# Substitutions in a minibinder against an anti-sigma-F factor Fin family protein

The target was an anti-sigma-F factor Fin family protein from Selenomonadales.

Target sequence: MKIFYTCDYCGQAIDTIEVDQVDEARFGFDCLTAEERETLIRVDSLTNTMFVQSLCDACIERLGLDDGDLPAARHIWPVH

Starting binder sequence: QSRRERLAESLKNQMEAALEVVRRLKKAGYKSKKLRREFKEKILRIEFMIRLMLKNGMEEEIKEIRKKFKRELRKIKQ

Computed backbone of the complex, before any changes:
């Protein structure tokens, strides 16, 4: 199954991963309310794709969720 | 334990798991494709968790936890 992540704020594609099976605890879906699940997750069974509304690092910065005293997280990721 | 406390604890746990993957990546000289995929998956989960916490009005918790995570990540890389 593909899991396709998009940013809920800017609409940009973040990334796609492919997994054999979606373990909800592994991906953090087990803590969602029914409303949150309907809002943030959609499954297309024809394409075997899960669409997840997330938040990209750039929008985290734009929303002021980052401390201005520290570099942006993408600058310190080891896999850039 | 309230739902907000559970969400904040979950973000902290996911960030600690991501830091452990970085430690393993550093030991492997950042060349393991398996560990790079694992790290990407951890980051995607963290970003999704941040989106969820934002939906629940937890802006200050996000900032505090993320600041600690970035600080710890810098220590591992240097």
């Amino acid at each position: 199954m593909k899991i396709f992540y998009t940013c809920d704020y800017c609409g940009q594609a973040i990334d796609t991963i492919e997994v054999d099976q979606v373990d909800e605890a592994r991906f953090g879906f087990d803590c969602l309310t029914a409303e949150e699940r309907e809002t943030l997750i959609r499954v297309d069974s024809l394409t075997n794709t899960m669409f997840v509304q997330s938040l990209c690092d750039a929008c985290i910065e734009r929303l002021g969720l980052d401390d201005g005293d520290l570099p942006a997280a993408r600058h310190i990721w080891p896999v850039h | 334990q309230s739902r907000r406390e559970r969400l904040a604890e979950s973000l902290k746990n996911q960030m600690e798991a991501a830091l452990e993957v970085v430690r393993r990546l550093k030991k492997a000289g950042y060349k393991s494709k398996k560990l790079r995929r694992e790290f990407k998956e951890k980051i995607l989960r963290i970003e999704f968790m941040i989106r969820l916490m934002l939906k629940n009005g937890m802006e200050e918790e996000i900032k505090e936890i993320r600041k600690k995570f970035k600080r710890e990540l810098r220590k591992i890389k240097q």

None of these binders was made or tested; all structures and binding effects are predictions.

1. The predicted affinity of the I43L, L44E, L54H design came out behind that of the starting binder. On the target, Leu43 packed against Arg74 instead of Trp77, and His54 exchanged Tyr9 for Leu63. Glu44 formed a salt bridge with the target's Arg74 but sat near its like-charged Asp15. Losing the aromatic partners may have hurt, though no substitution was isolated. The starting binder remained the current lead.

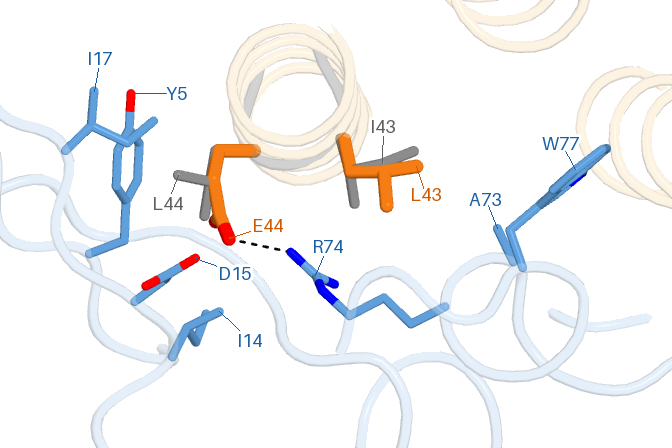
L44E and I43L near target Tyr5, Asp15, Arg74 and Trp77, with old side chains gray, new ones orange and target residues blue. These views use one predicted model apiece and draw its polar contacts as dashes; the discussion ignores those that don't recur across predictions.

2. The F48G design was predicted to bind worse than the current lead. The binder's Phe48 had packed against the target's Phe29, Leu32, Leu40 and Val52. Glycine kept only the backbone hydrogen bond to target Ser54, so the likely cost was leaving this hydrophobic patch unfilled.

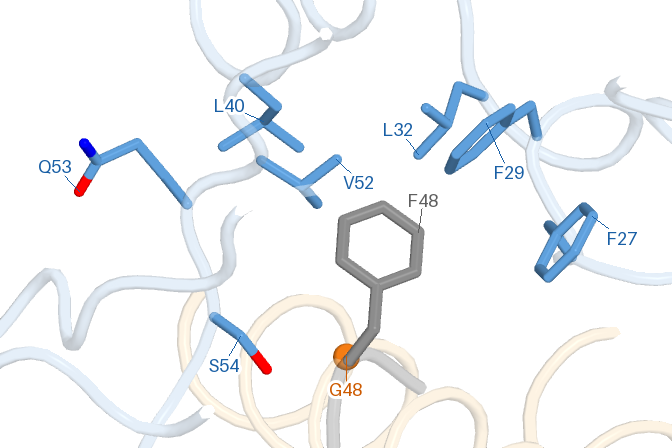
F48G with target Phe29, Leu32, Leu40, Val52 and Ser54.

3. With R3E, I50W and R74K, modelled binding was far weaker than in the current lead. The binder's Arg3 had bonded to the target's Glu36 and Cys31 backbone, Ile50 had packed against target Ile60, and Arg74 had hardly reached the target. The new design could not be placed reliably, so repulsion from Glu36 and crowding by tryptophan are only conjectures.

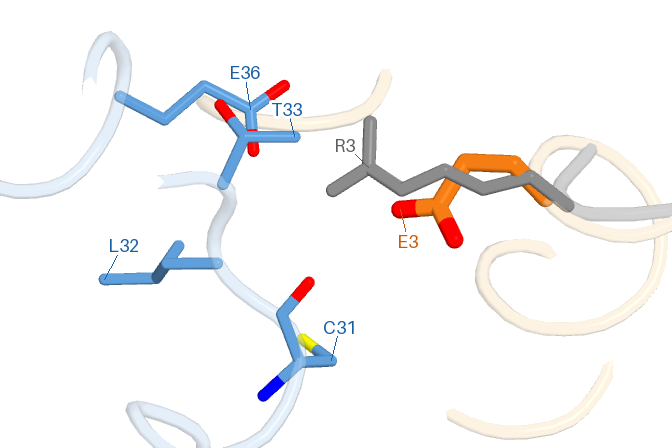
R3E, overlaid on the earlier design's pose, with target Cys31 and Glu36.

4. For R66L, the prediction was a gain of affinity. The binder's Arg66 had formed salt bridges with target Asp57 and Asp66 and packed against Ile60; leucine merely packed against Asp66. Those losses do not explain a gain, but binder Glu47 also ceased to sit near the like-charged Asp57, which may have helped. This design became the current lead.

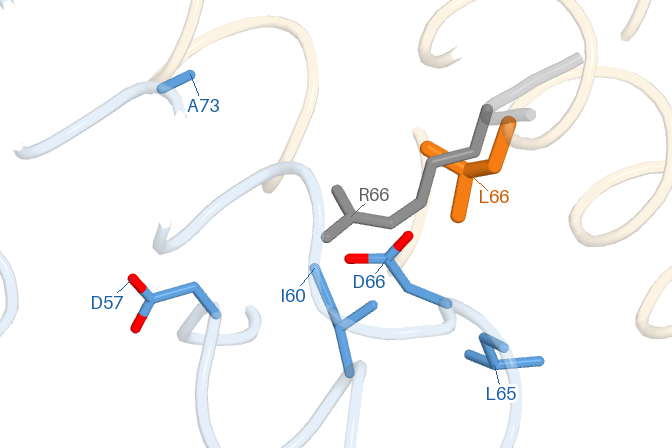
R66L with target Asp57, Ile60 and Asp66.

5. With R3K, predicted binding stayed about level with the current lead. Lysine lost arginine's hydrogen bond to the target's Cys31 backbone but kept the salt bridge with Glu36, suggesting that a positive charge sufficed here. Arginine was retained.

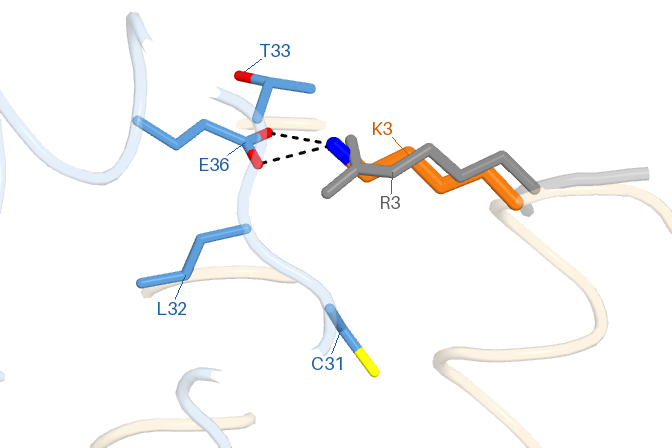
R3K with target Cys31 and Glu36.

6. The computed affinity of the L44D design came out roughly even with the current lead. Like leucine, aspartate packed against the target's Tyr5 and Asp15, though now with like charges close together. Binder Arg37 replaced Lys40 as the salt-bridge partner of Asp15, perhaps compensating. An acid at position 44 was therefore not necessarily costly, but leucine stayed.

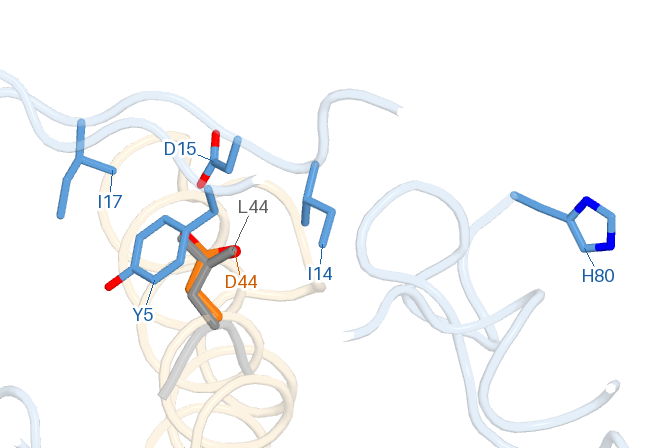
L44D with target Tyr5 and Asp15.

7. The K77F design was predicted to bind about as well as the current lead. The binder's Lys77 had only grazed target Ile76 and Trp77, whereas phenylalanine packed against Ile76. This added hydrophobic contact apparently counted for little, and it was not adopted.

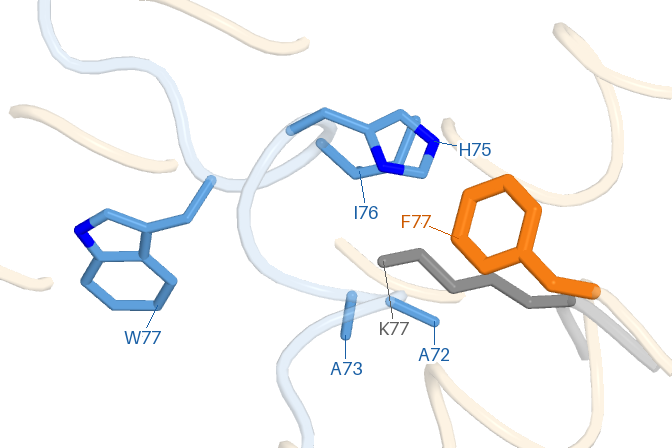
K77F with target Ile76 and Trp77.

8. In the K55R design, modelled binding was about as strong as in the current lead. Arginine kept the salt bridge with target Glu35 and the packing against Thr39, losing that against Glu36. The two long, positive side chains seemed interchangeable, and lysine stayed.

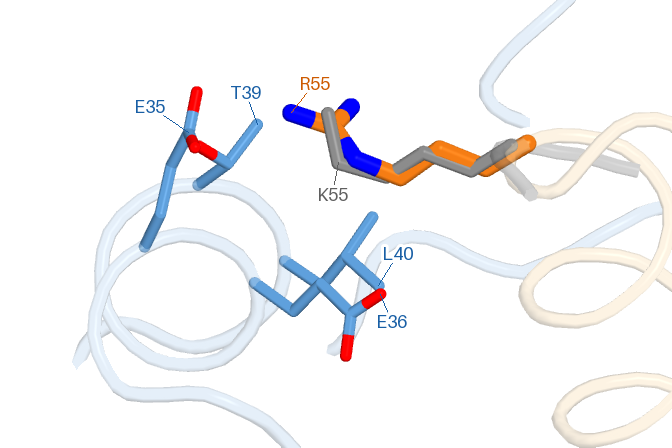
K55R with target Glu35, Glu36 and Thr39.

9. For K70G, the prediction was essentially no change in affinity. Glycine gave up lysine's salt bridge with target Asp66 and scarcely reached Asp69. Either that bridge was worth little, or new packing elsewhere, including binder Val22 against target Ile76, offset it. The current lead was kept.

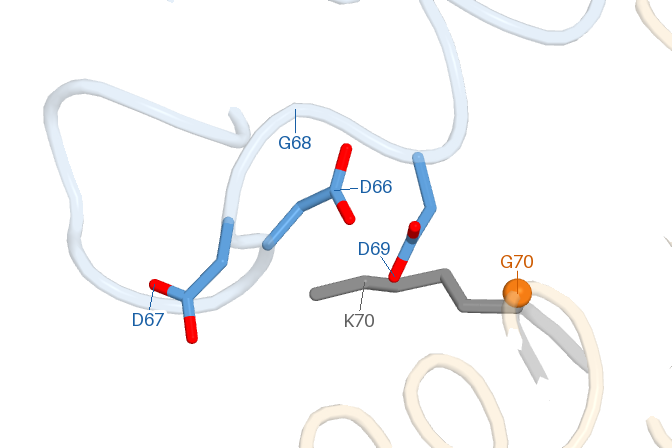
K70G with target Asp66 and Asp69.

10. When R45K, F48I and R51T were combined, predicted binding stayed about where it was. Lys45 kept a hydrogen bond to the target's Ala25 backbone but not to Arg26. Thr51 lost the salt bridge with target Asp8 and hydrogen-bonded to the Leu55 backbone. Ile48 lost target Leu32 and Leu40 but packed against Tyr5, Phe29 and Val52, suggesting that a smaller hydrophobic side chain could serve where glycine had not. None was carried forward.

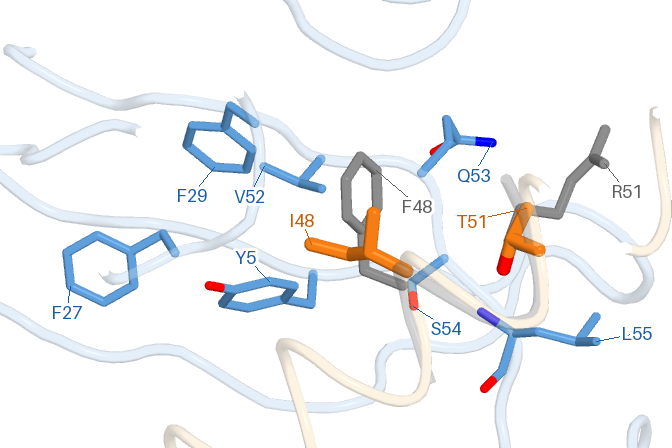
F48I and R51T with target Tyr5, Phe29, Val52, Ser54 and Leu55.

11. The predicted affinity of the F69N design came out about even with the current lead. The binder's Phe69 had only brushed target Leu70, and asparagine made no persistent contact, so there was probably little to lose. Phenylalanine remained.

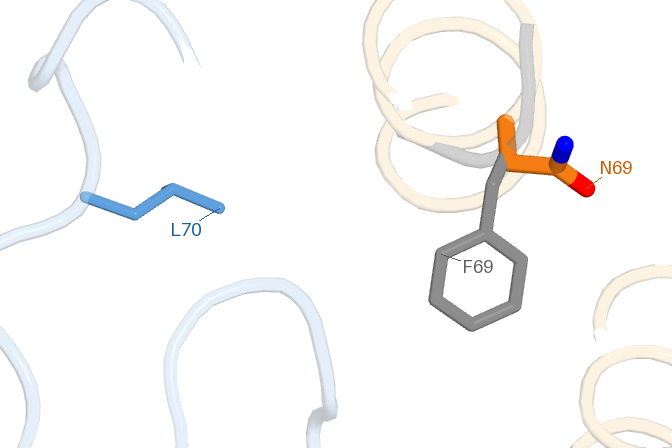
F69N with target Leu70.

12. The R51L, K55R, K63R design was expected to bind about as well as the current lead. Leu51 could not keep the salt bridge with target Asp8, but Arg55 took it over, leaving Glu35. Arg63 still packed against target Leu65 and added a hydrogen bond to the Gly64 backbone. The exchange of charged partners may explain the even result, and the current lead stood.

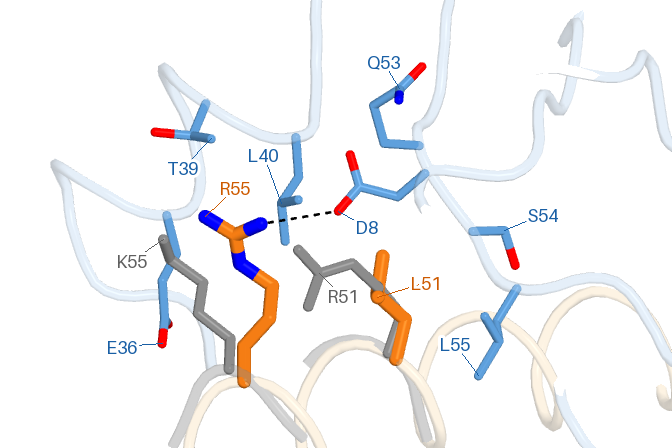
R51L and K55R with target Asp8, Leu40, Gln53 and Ser54.

13. With R45P, L54W and K77M, modelled binding was stronger than in the current lead. Pro45 lost arginine's hydrogen bonds to the target's Ala25 and Arg26 backbone but still packed against Phe27. Trp54 kept leucine's contacts with target Tyr9 and Leu65 and added Leu55 and Leu63. Met77 packed against target Ala72, Ala73 and Ile76, a region lysine had hardly touched. Broader hydrophobic packing plausibly outweighed the lost bonds, though no single substitution can be credited. All three entered the current lead.

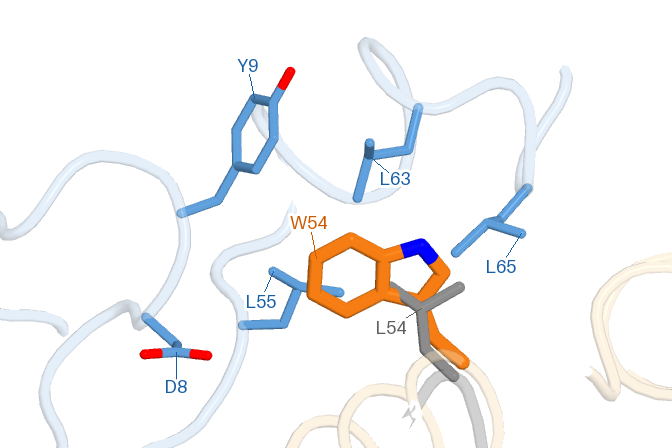
L54W with target Tyr9, Leu55, Leu63 and Leu65.

14. For K55Q, the prediction was little change in affinity. In the current lead, the binder's Lys55 had already lost its bridge to target Glu35 and only grazed Asp8. Glutamine sat just as loosely by Glu36 and Leu40, so the charge seemed dispensable. Lysine was kept.

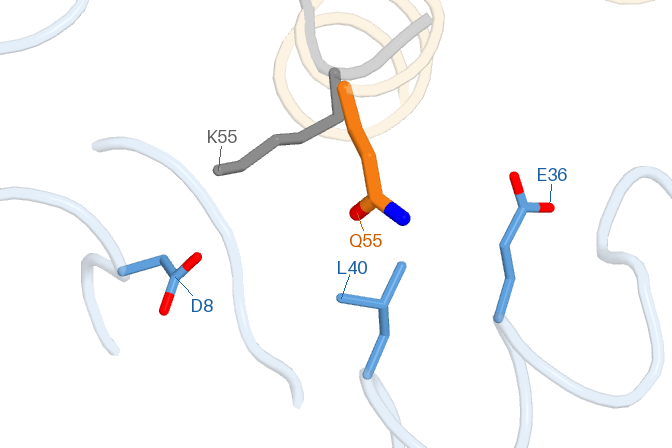
K55Q with target Asp8, Glu36 and Leu40.

15. With M49Q, computed binding stayed about level with the current lead. Methionine had packed against target Gly28, which the more polar glutamine scarcely reached. That small contact seemed to matter little, and methionine stayed.

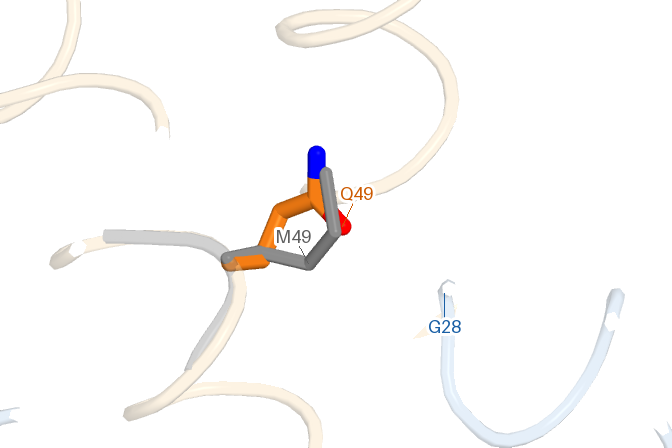
M49Q with target Gly28.

16. The predicted affinity of the R3L, M49H, N56Q design came out behind the current lead. Leu3 packed against target Cys31 but lost the hydrogen bond to its backbone and the salt bridge with Glu36. Gln56 lost asparagine's hydrogen bond to the same glutamate, while His49 kept the contact with target Gly28. Depriving Glu36 of both partners was a plausible cause, though not separately tested. The design was dropped.

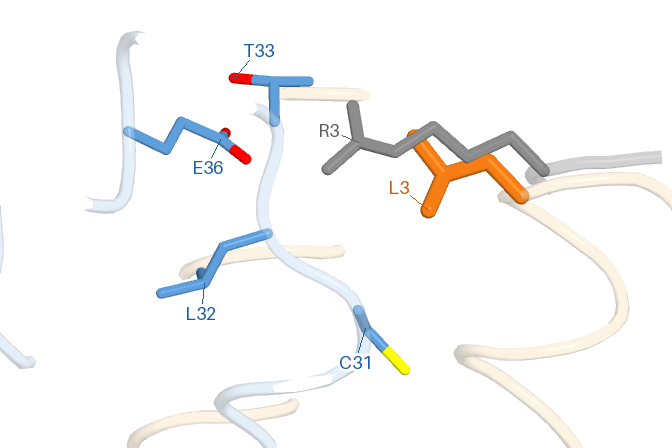
R3L with target Cys31 and Glu36.

17. The L25I design was predicted to bind about as well as the current lead. Binder residue 25 shifted its packing from target Ile76 to Trp77, apparently trading one hydrophobic contact for a comparable one. Leucine was retained.

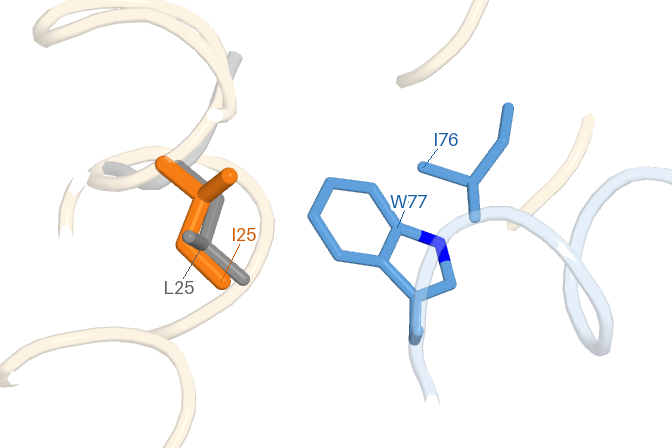
L25I with target Ile76 and Trp77.

The best design overall was design 13, carrying R45P, L54W, R66L and K77M. It had a confidently modelled interface and was predicted to bind better than the starting binder.

Final binder sequence: QSRRERLAESLKNQMEAALEVVRRLKKAGYKSKKLRREFKEKILPIEFMIRLMWKNGMEEEIKEILKKFKRELRKIMQ

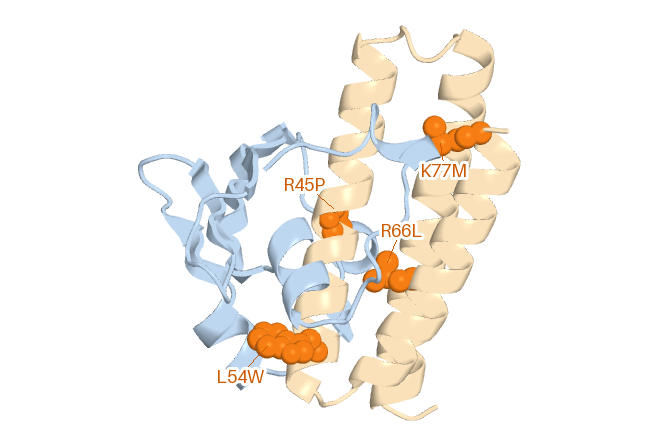
The final complex, with the target pale blue, the binder pale orange and side chains that differ from the start as orange spheres.

For this target, the predictions favor a substantial hydrophobic side chain at binder position 48, against the target's Phe29 and Val52. Glycine should be avoided there, while isoleucine was tolerated alongside other substitutions. They also favor leucine over arginine at 66 and, as a group, Pro45, Trp54 and Met77, with the tryptophan covering the target's Tyr9, Leu55, Leu63 and Leu65.

Among polar contacts, the predictions favor keeping partners for the target's Glu36: arginine or lysine at binder position 3, and asparagine at 56. Both designs that removed the positive charge at 3 lost predicted affinity, although each carried other substitutions. Binder positions 25, 44, 49, 55, 69 and 70 each tolerated a substitution on its own, and salt bridges from 55 and 70 appeared expendable.